Interviewer: The target is an S-adenosyl-L-methionine methyltransferase from Hyphomicrobiales.

Target sequence: MSRLDSFIRRMSAQRDLLDHAAGLVDGVAGPVIELGLGSGRTYDHLKARLPGREVFVFDTLFSTVAIDQLPDREHMVLGDIRDTLPFCLPRIKLPAALLHNDIGAGDDTVNAATEAWLAPIVPGLMAPGGLVVTSFTMDLPGYELLDVPASIPAGRYYLYRAPV

Starting antibody Fv: VH: EVQLVESGGGLVQPGGSLRLSCAASGFDFSLGVMNWVRQAPGKGLEWVGQIRSILRGYTTHYAESVKGRFTISRDDSKNSLYLQMNSLKTEDTAVYYCARQDPFWPGLLYWGQGTTVTVSS VL: DIVMTQTPLSLSVTPGQPASISCKSSQSLLNRYGINLLNWVLQKPGQSPQRLIYEASYRDSGVPDRFSGSGSGTDFTLKISRVEAEDVGVYYCMQVNLPYTFGQGTKLEIK

The predicted pose of the binder on its target:
Amino acid sequence: MSRLDSFIRRMSAQRDLLDHAAGLVDGVAGPVIELGLGSGRTYDHLKARLPGREVFVFDTLFSTVAIDQLPDREHMVLGDIRDTLPFCLPRIKLPAALLHNDIGAGDDTVNAATEAWLAPIVPGLMAPGGLVVTSFTMDLPGYELLDVPASIPAGRYYLYRAPV
Amino acid sequence: EVQLVESGGGLVQPGGSLRLSCAASGFDFSLGVMNWVRQAPGKGLEWVGQIRSILRGYTTHYAESVKGRFTISRDDSKNSLYLQMNSLKTEDTAVYYCARQDPFWPGLLYWGQGTTVTVSS
Amino acid sequence: DIVMTQTPLSLSVTPGQPASISCKSSQSLLNRYGINLLNWVLQKPGQSPQRLIYEASYRDSGVPDRFSGSGSGTDFTLKISRVEAEDVGVYYCMQVNLPYTFGQGTKLEIK
Repeated sequence: MSRLDSFIRRMSAQRDLLDHAAGLVDGVAGPVIELGLGSGRTYDHLKARLPGREVFVFDTLFSTVAIDQLPDREHMVLGDIRDTLPFCLPRIKLPAALLHNDIGAGDDTVNAATEAWLAPIVPGLMAPGGLVVTSFTMDLPGYELLDVPASIPAGRYYLYRAPV
Repeated sequence: EVQLVESGGGLVQPGGSLRLSCAASGFDFSLGVMNWVRQAPGKGLEWVGQIRSILRGYTTHYAESVKGRFTISRDDSKNSLYLQMNSLKTEDTAVYYCARQDPFWPGLLYWGQGTTVTVSS
Repeated sequence: DIVMTQTPLSLSVTPGQPASISCKSSQSLLNRYGINLLNWVLQKPGQSPQRLIYEASYRDSGVPDRFSGSGSGTDFTLKISRVEAEDVGVYYCMQVNLPYTFGQGTKLEIK
């Protein structure tokens, strides 16, 4: 498999999971939390698929490669996620209907360290029945691990639902 | 409501030591980034230093004027910020404020009332 | 350290008249995202400091709209369109790259 083929497969899986989550989140009030902007592809996609919802993006570095892909300043939460995310409820106004964790690395040790500080924060931010989409497993007490679409490779992406 | 209350100020001789405290309430203190700022009598504001949250490993930063003499610490179980001041000089005479950093809009959003330190022979 | 220079250091204003305070930094405060890392801080007589303006031009909650901030890079201005008695105090510009530094302050008085 070429590097290009691997990239297309990964992006397609991410899109498919986000589309699936967008369908499941219907009827859950609240905004979207996007952890990590990257090149802005998933932010752009979330805006398109959830046009009535505010999307707040959390990142330490916002790309300037495509200026029209940046969130406006109100929706751009600049800073280390460890400093910003724990306090975000007043800023996002409602508990989140969807949280997309896009800060995963290709290194399991790094991801485990990230999970250790991130997972304890997440439940306090989520609306009842809200969804967490993530590239690595998270210990979320009381959350239900949902099946992902069949097109998504096993162990690649995970979907959790908050208790009602 | 966020409240910050400093204490521990007083009169101390040059070369002496003093420990200031700041009691915090109204937010999850363990996740806040905390600062000390001082103001000498009749003078402007001077930033002293910062301590980050447990999520950032409690890392600290100091103004050059106090580096090596002052130590910022915190006890999250007591919702308390501390400033240990050693090798005090007359120019350290000031009102000392604790301040909570704004997590979203860089800067210092909440300030305490201040505590006065006088360094005099 | 980034040096912050305010002018004037003292300002006496008739009530209802405008006031303007200049702040210059020794380095650009504009980051790569188009955000100026500059605050304006007011210390009223006998009170603790309070932030008025963040990111050069945005008012904090509860700050009257007669206060406005402008400028970019190294040159910044705080304007009060109509000074009121409650506006008396010392105004500081503050840059928020570590280590944080303040201007010398501008004392605003009513004449």

Designer: All structures and binding changes here are computed predictions, not laboratory measurements.

Interviewer: Numbering each chain sequentially, what does heavy Leu55Val do?

Designer: This CDR-H2 leucine rests against target Arg82 and hydrogen-bonds to it through its backbone. Valine is expected to reduce affinity sharply. No reliable pose emerges; perhaps a shorter side chain, branched near the backbone, fits poorly.

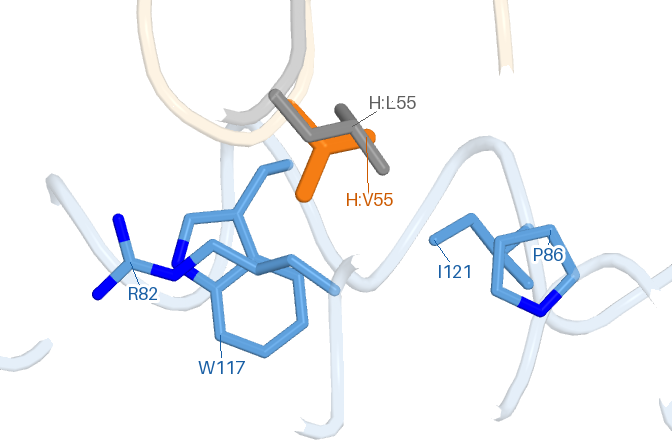
Heavy Leu55Val, with the old side chain gray, the new one orange, and target Arg82, Pro86, Trp117 and Ile121 blue. The close-ups each come from a single predicted structure, whose polar contacts are dashed; a bond that most other predictions lack is treated as absent in the text.

Interviewer: And heavy Leu31Ile + Val33Asp, in CDR-H1?

Designer: The leucine covers target Pro86 and Phe87, while the valine grazes Asp83. Predicted affinity falls steeply, leaving no dependable pose. Aspartate might repel target Asp83, but neither substitution is isolated.

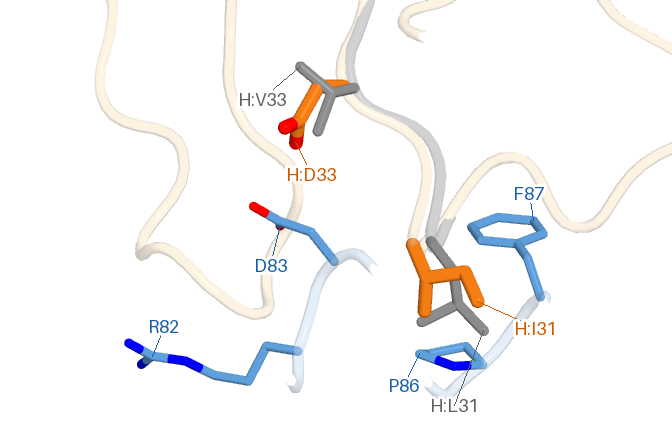
Heavy Leu31Ile + Val33Asp, overlaid on the earlier pose near target Asp83, Pro86 and Phe87.

Interviewer: What about heavy Phe27Asp + Phe104Glu?

Designer: Heavy Phe27 in CDR-H1 makes no consistent contact; heavy Phe104 in CDR-H3 meets target Val77, Thr84, Phe87, Cys88 and Arg91. The pair is expected to reduce affinity greatly. Placement becomes uncertain, possibly because that largely nonpolar patch accommodates charge badly.

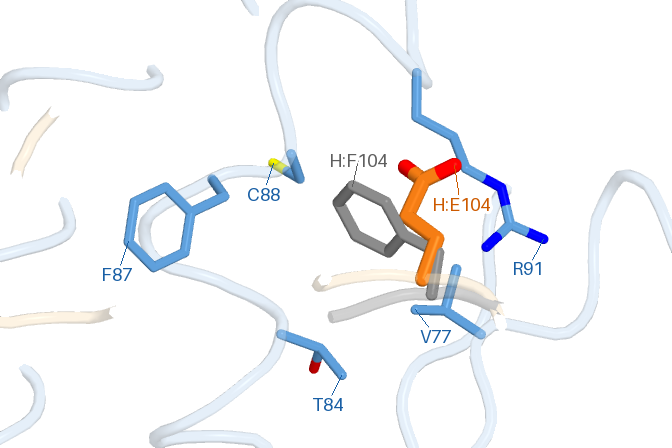
Heavy Phe104Glu on the earlier pose, among target Val77, Phe87 and Arg91.

Interviewer: How does heavy Arg56Ser fare?

Designer: This CDR-H2 arginine forms salt bridges with target Asp80 and Asp83 but crowds positively charged Arg82. Serine is expected to enhance affinity greatly, making this variant the template for subsequent steps. It still touches target Arg82, while heavy Arg52 gains a bridge to target Asp80. Relief of charge repulsion probably helps.

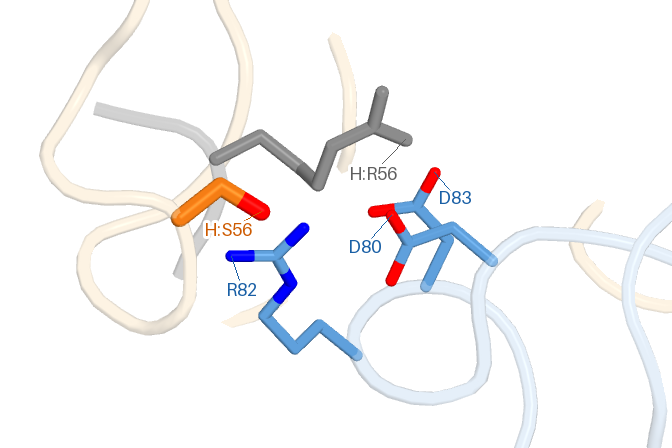
Heavy Arg56Ser beside target Asp80, Arg82 and Asp83.

Interviewer: What comes of heavy Leu31Phe + Arg100Tyr?

Designer: The leucine lies on target Pro86 and Phe87, and the CDR-H3 arginine only brushes Phe87. A large reduction in affinity is expected. There is no trustworthy pose, though two added rings could overcrowd the area.

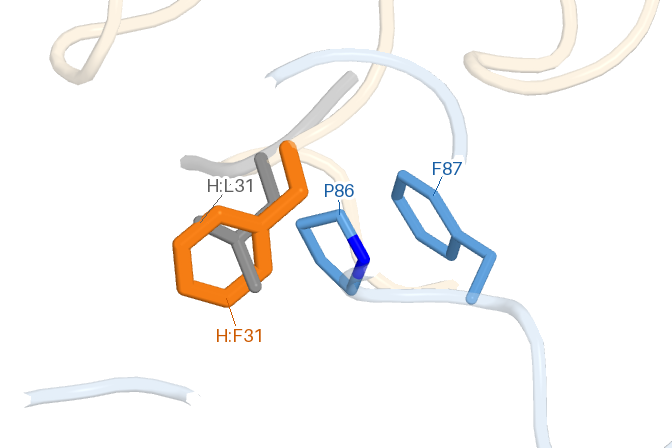
Heavy Leu31Phe on the earlier pose, facing target Pro86 and Phe87.

Interviewer: And light Arg32Ser?

Designer: That CDR-L1 arginine touches target Thr64 and hydrogen-bonds to the Val65 backbone. Serine is expected to enhance affinity and joins the template. It bonds to the backbone of target Ser63, while light Asn31 and Tyr33 gain contact with target Phe62. The smaller residue may let the loop settle closer.

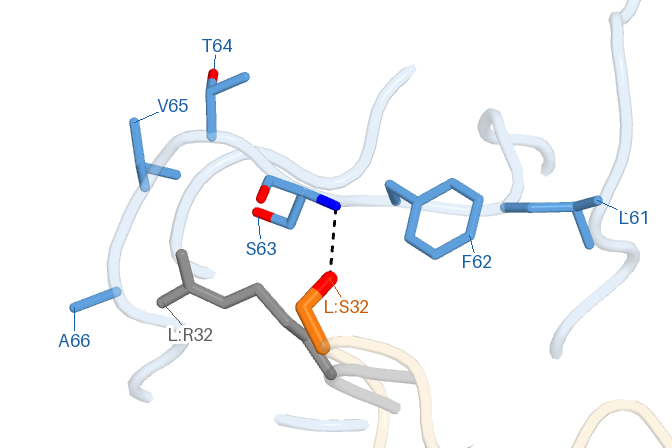
Light Arg32Ser along target Phe62, Ser63, Thr64 and Val65.

Interviewer: What happens with heavy Arg52Tyr + Phe104Glu?

Designer: The CDR-H2 arginine pairs with target Asp80 and Asp83; the phenylalanine contacts target Phe87, Cys88 and Arg91. Expected affinity drops sharply, with no credible pose. Lost salt bridges, lost packing or both could be responsible.

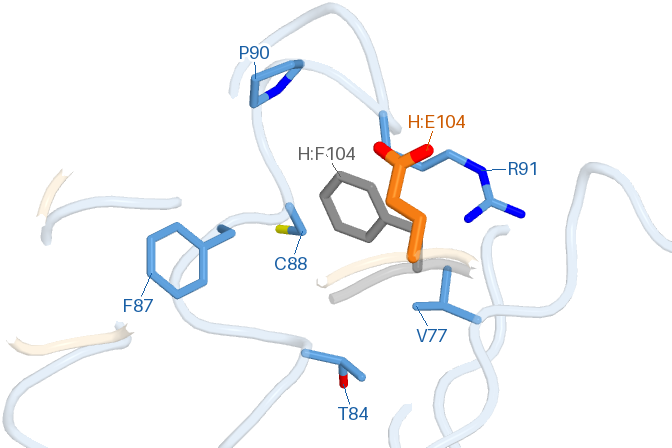
Heavy Phe104Glu on the earlier pose, near target Phe87, Cys88 and Arg91.

Interviewer: How about heavy Asp28Thr?

Designer: This CDR-H1 aspartate skims target Phe87. Affinity is expected to stay about level, so the template keeps aspartate. Threonine makes equally little contact, suggesting a peripheral position.

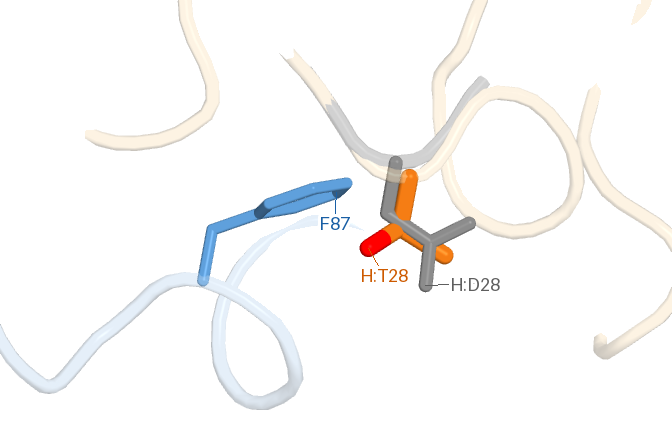
Heavy Asp28Thr beside target Phe87.

Interviewer: And light Ser32Pro + Tyr33Phe?

Designer: The serine bonds to target Ser63. The tyrosine nestles among target Leu37, Leu61, Phe62, Ile67, Leu70 and Leu78, hydrogen-bonding to Asp59. This step is expected to reduce affinity. Most packing survives, but both hydrogen bonds vanish, which plausibly explains the cost.

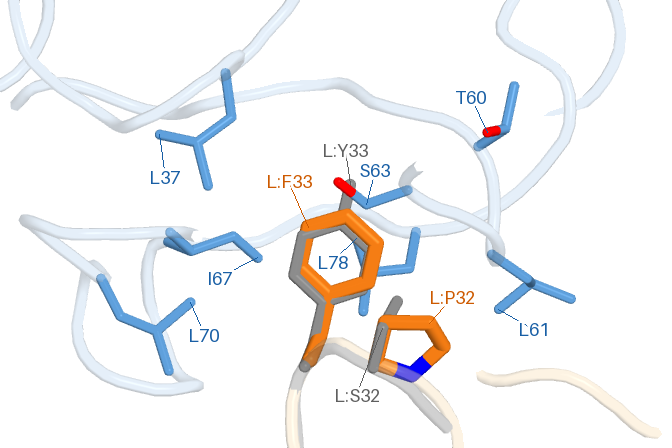
Light Ser32Pro + Tyr33Phe among target Leu61, Ser63, Ile67 and Leu78.

Interviewer: What does heavy Arg52His + light Leu37Thr do?

Designer: The arginine bridges target Asp80 and Asp83, and the CDR-L1 leucine touches target Leu61 and Phe62. Reduced affinity is expected. Histidine offers just a hydrogen bond to target Asp83, and threonine misses target Phe62; either loss may matter.

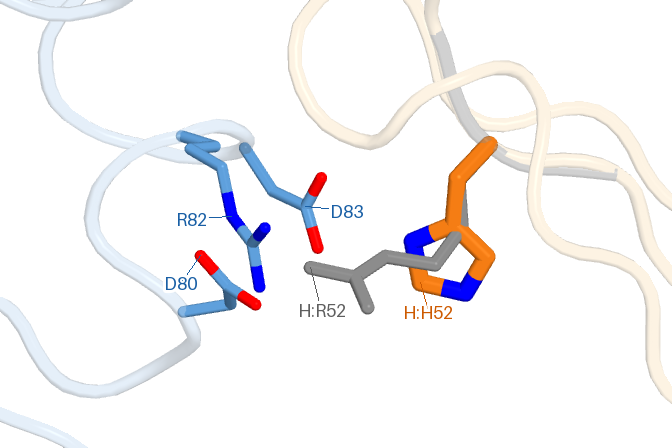
Heavy Arg52His facing target Asp80, Arg82 and Asp83.

Interviewer: And heavy Leu55Trp?

Designer: In this template, the leucine sits against target Arg82, Trp117 and Ile121. Tryptophan is expected to reduce affinity. It reaches target Pro86 and Pro120 but leaves Trp117, so fit seems to matter more than bulk.

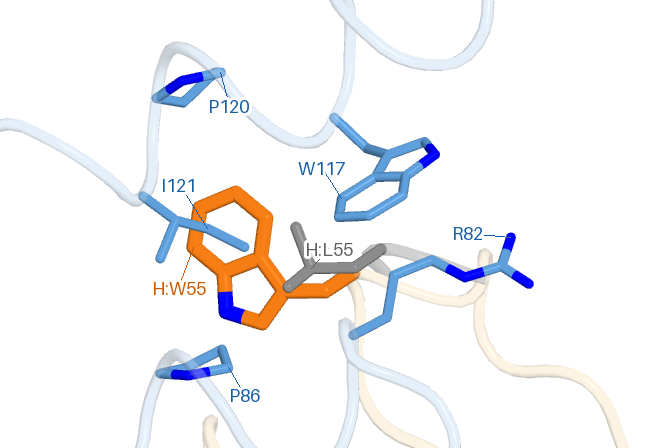
Heavy Leu55Trp near target Arg82, Trp117, Pro120 and Ile121.

Interviewer: What about heavy Arg52Glu?

Designer: Replacing the partner of target Asp80 and Asp83 this way is expected to reduce affinity severely. No convincing pose remains, probably because repulsion replaces attraction.

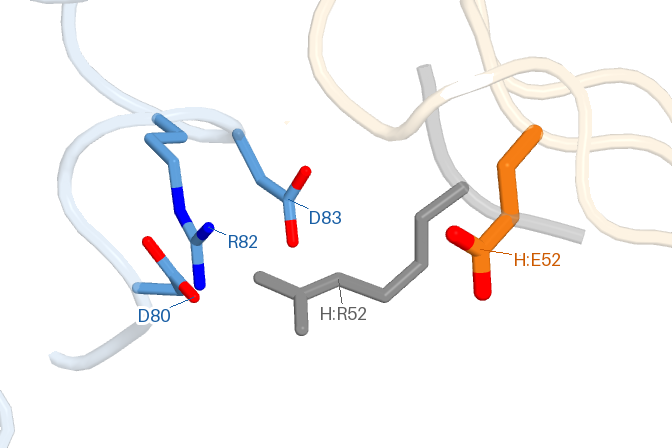
Heavy Arg52Glu with target Asp80, Arg82 and Asp83.

Interviewer: How does heavy Leu55Thr + light Ile35Leu compare?

Designer: The heavy leucine contacts target Arg82, Trp117 and Ile121; the CDR-L1 isoleucine meets target Arg73. Predicted affinity is much lower. Light Leu35 adds target Leu78, and threonine bonds to the target Arg82 backbone but loses Trp117. Heavy Trp105 also loses target Arg91. The lost packing may outweigh the gains.

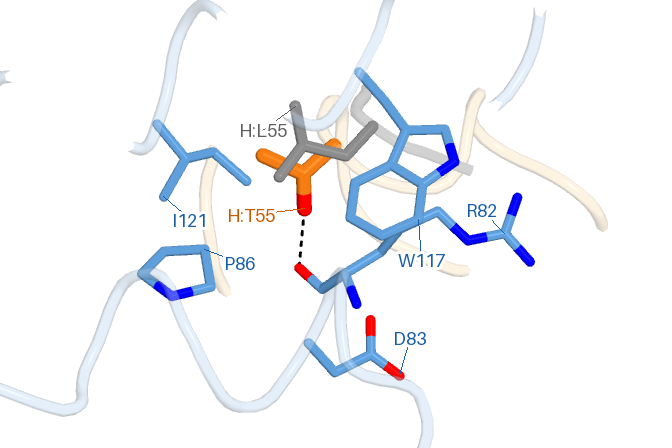
Heavy Leu55Thr beside target Arg82, Trp117 and Ile121.

Interviewer: And heavy Pro103Phe?

Designer: This CDR-H3 proline leans on target Phe87. Phenylalanine is expected to reduce affinity greatly. It touches the same residue, so the contacts don't explain this; proline may help shape the loop.

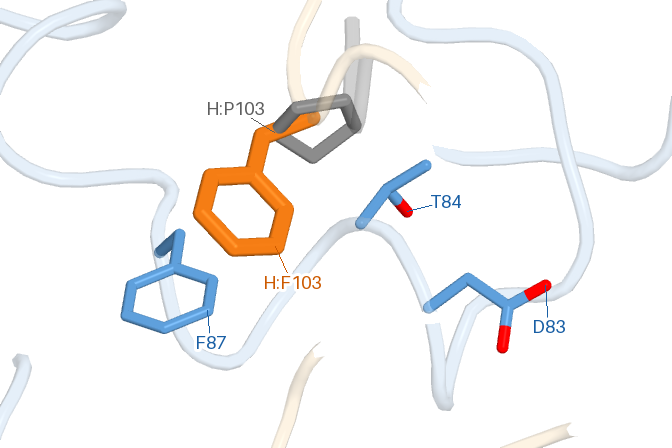
Heavy Pro103Phe near target Asp83, Thr84 and Phe87.

Interviewer: What of heavy Leu55Ile + light Tyr33Lys?

Designer: The leucine adjoins target Arg82, Trp117 and Ile121, and the tyrosine fills the hydrophobic pocket by target Asp59. Modelled affinity plunges, and the pose is unresolved. Altered branching, a buried lysine or both might be the cause.

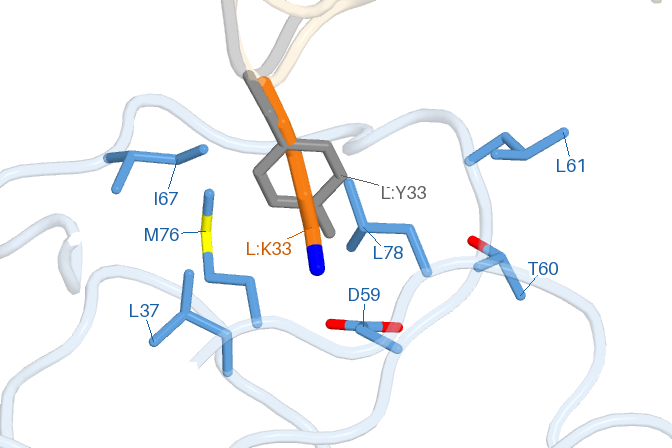
Light Tyr33Lys on the earlier pose, among target Asp59, Leu61, Ile67 and Leu78.

Interviewer: And heavy Gly32Ser + Phe104Leu?

Designer: The CDR-H1 glycine scarcely reaches target Phe87; the phenylalanine lies against target Phe87, Cys88 and Arg91. Together the substitutions are expected to enhance affinity, and both enter the template. Serine remains marginal, while leucine trades the ring's packing for a hydrogen bond from its backbone to target Arg91. Heavy Ser56 gains a bond to target Arg82. The loops may seat better, though neither substitution can be credited alone.

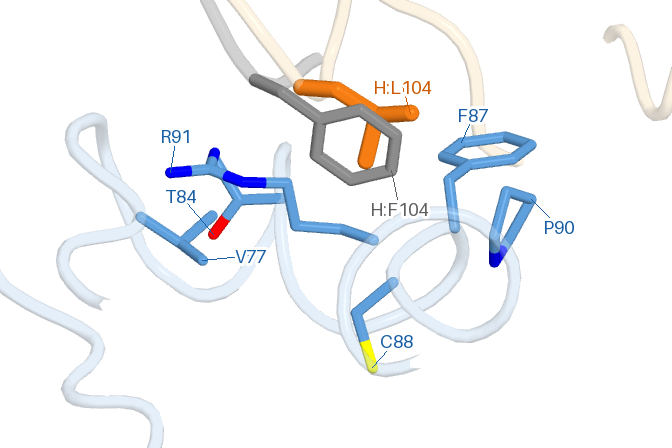
Heavy Phe104Leu beside target Phe87, Cys88 and Arg91.

Interviewer: What does heavy Arg52Gly + Leu104Ile give?

Designer: The arginine bridges target Asp80 and Asp83, and the leucine bonds to target Arg91. This step is expected to reduce affinity sharply. No reliable pose results. Glycine cannot supply those salt bridges, and isoleucine's branching may also interfere.

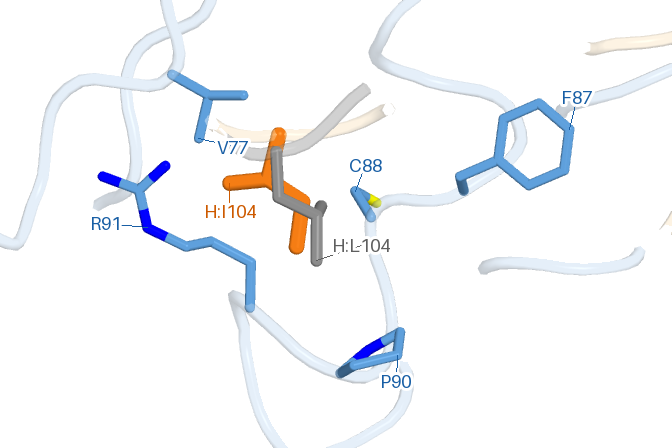
Heavy Leu104Ile on the earlier pose, near target Phe87, Cys88 and Arg91.

Interviewer: Which variant ranks highest overall?

Designer: The one carrying heavy Gly32Ser + Arg56Ser + Phe104Leu and light Arg32Ser, whose predicted affinity is far above the starting design's.

Its sequence: VH: EVQLVESGGGLVQPGGSLRLSCAASGFDFSLSVMNWVRQAPGKGLEWVGQIRSILSGYTTHYAESVKGRFTISRDDSKNSLYLQMNSLKTEDTAVYYCARQDPLWPGLLYWGQGTTVTVSS VL: DIVMTQTPLSLSVTPGQPASISCKSSQSLLNSYGINLLNWVLQKPGQSPQRLIYEASYRDSGVPDRFSGSGSGTDFTLKISRVEAEDVGVYYCMQVNLPYTFGQGTKLEIK

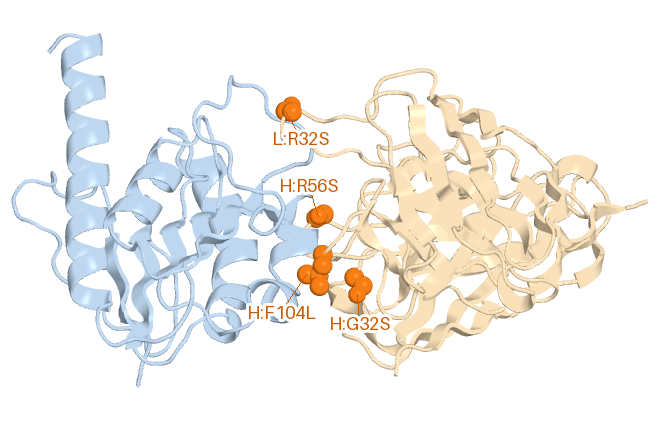
The final complex, with the target pale blue, the binder pale orange and side chains differing from the start as orange spheres.

Interviewer: What does this target want from a binder?

Designer: The predictions favor arginine at heavy 52 for target Asp80 and Asp83, with a small, neutral serine at heavy 56 beside target Arg82. They favor leucine at heavy 55 against target Trp117 and Ile121, and heavy Pro103 on target Phe87. Serine at light 32 suits the target's Ser63 backbone.

Paired substitutions give less direct support to heavy Leu31 on target Pro86 and Phe87, heavy Leu104 by target Arg91, and light Tyr33, whose ring fills a hydrophobic pocket while its hydroxyl reaches target Asp59.

The predictions argue against acid at heavy 52, arginine at heavy 56, tryptophan or branching near the backbone at heavy 55, and an aromatic ring at heavy 103. Charge at heavy 104 or light 33 is probably best avoided too.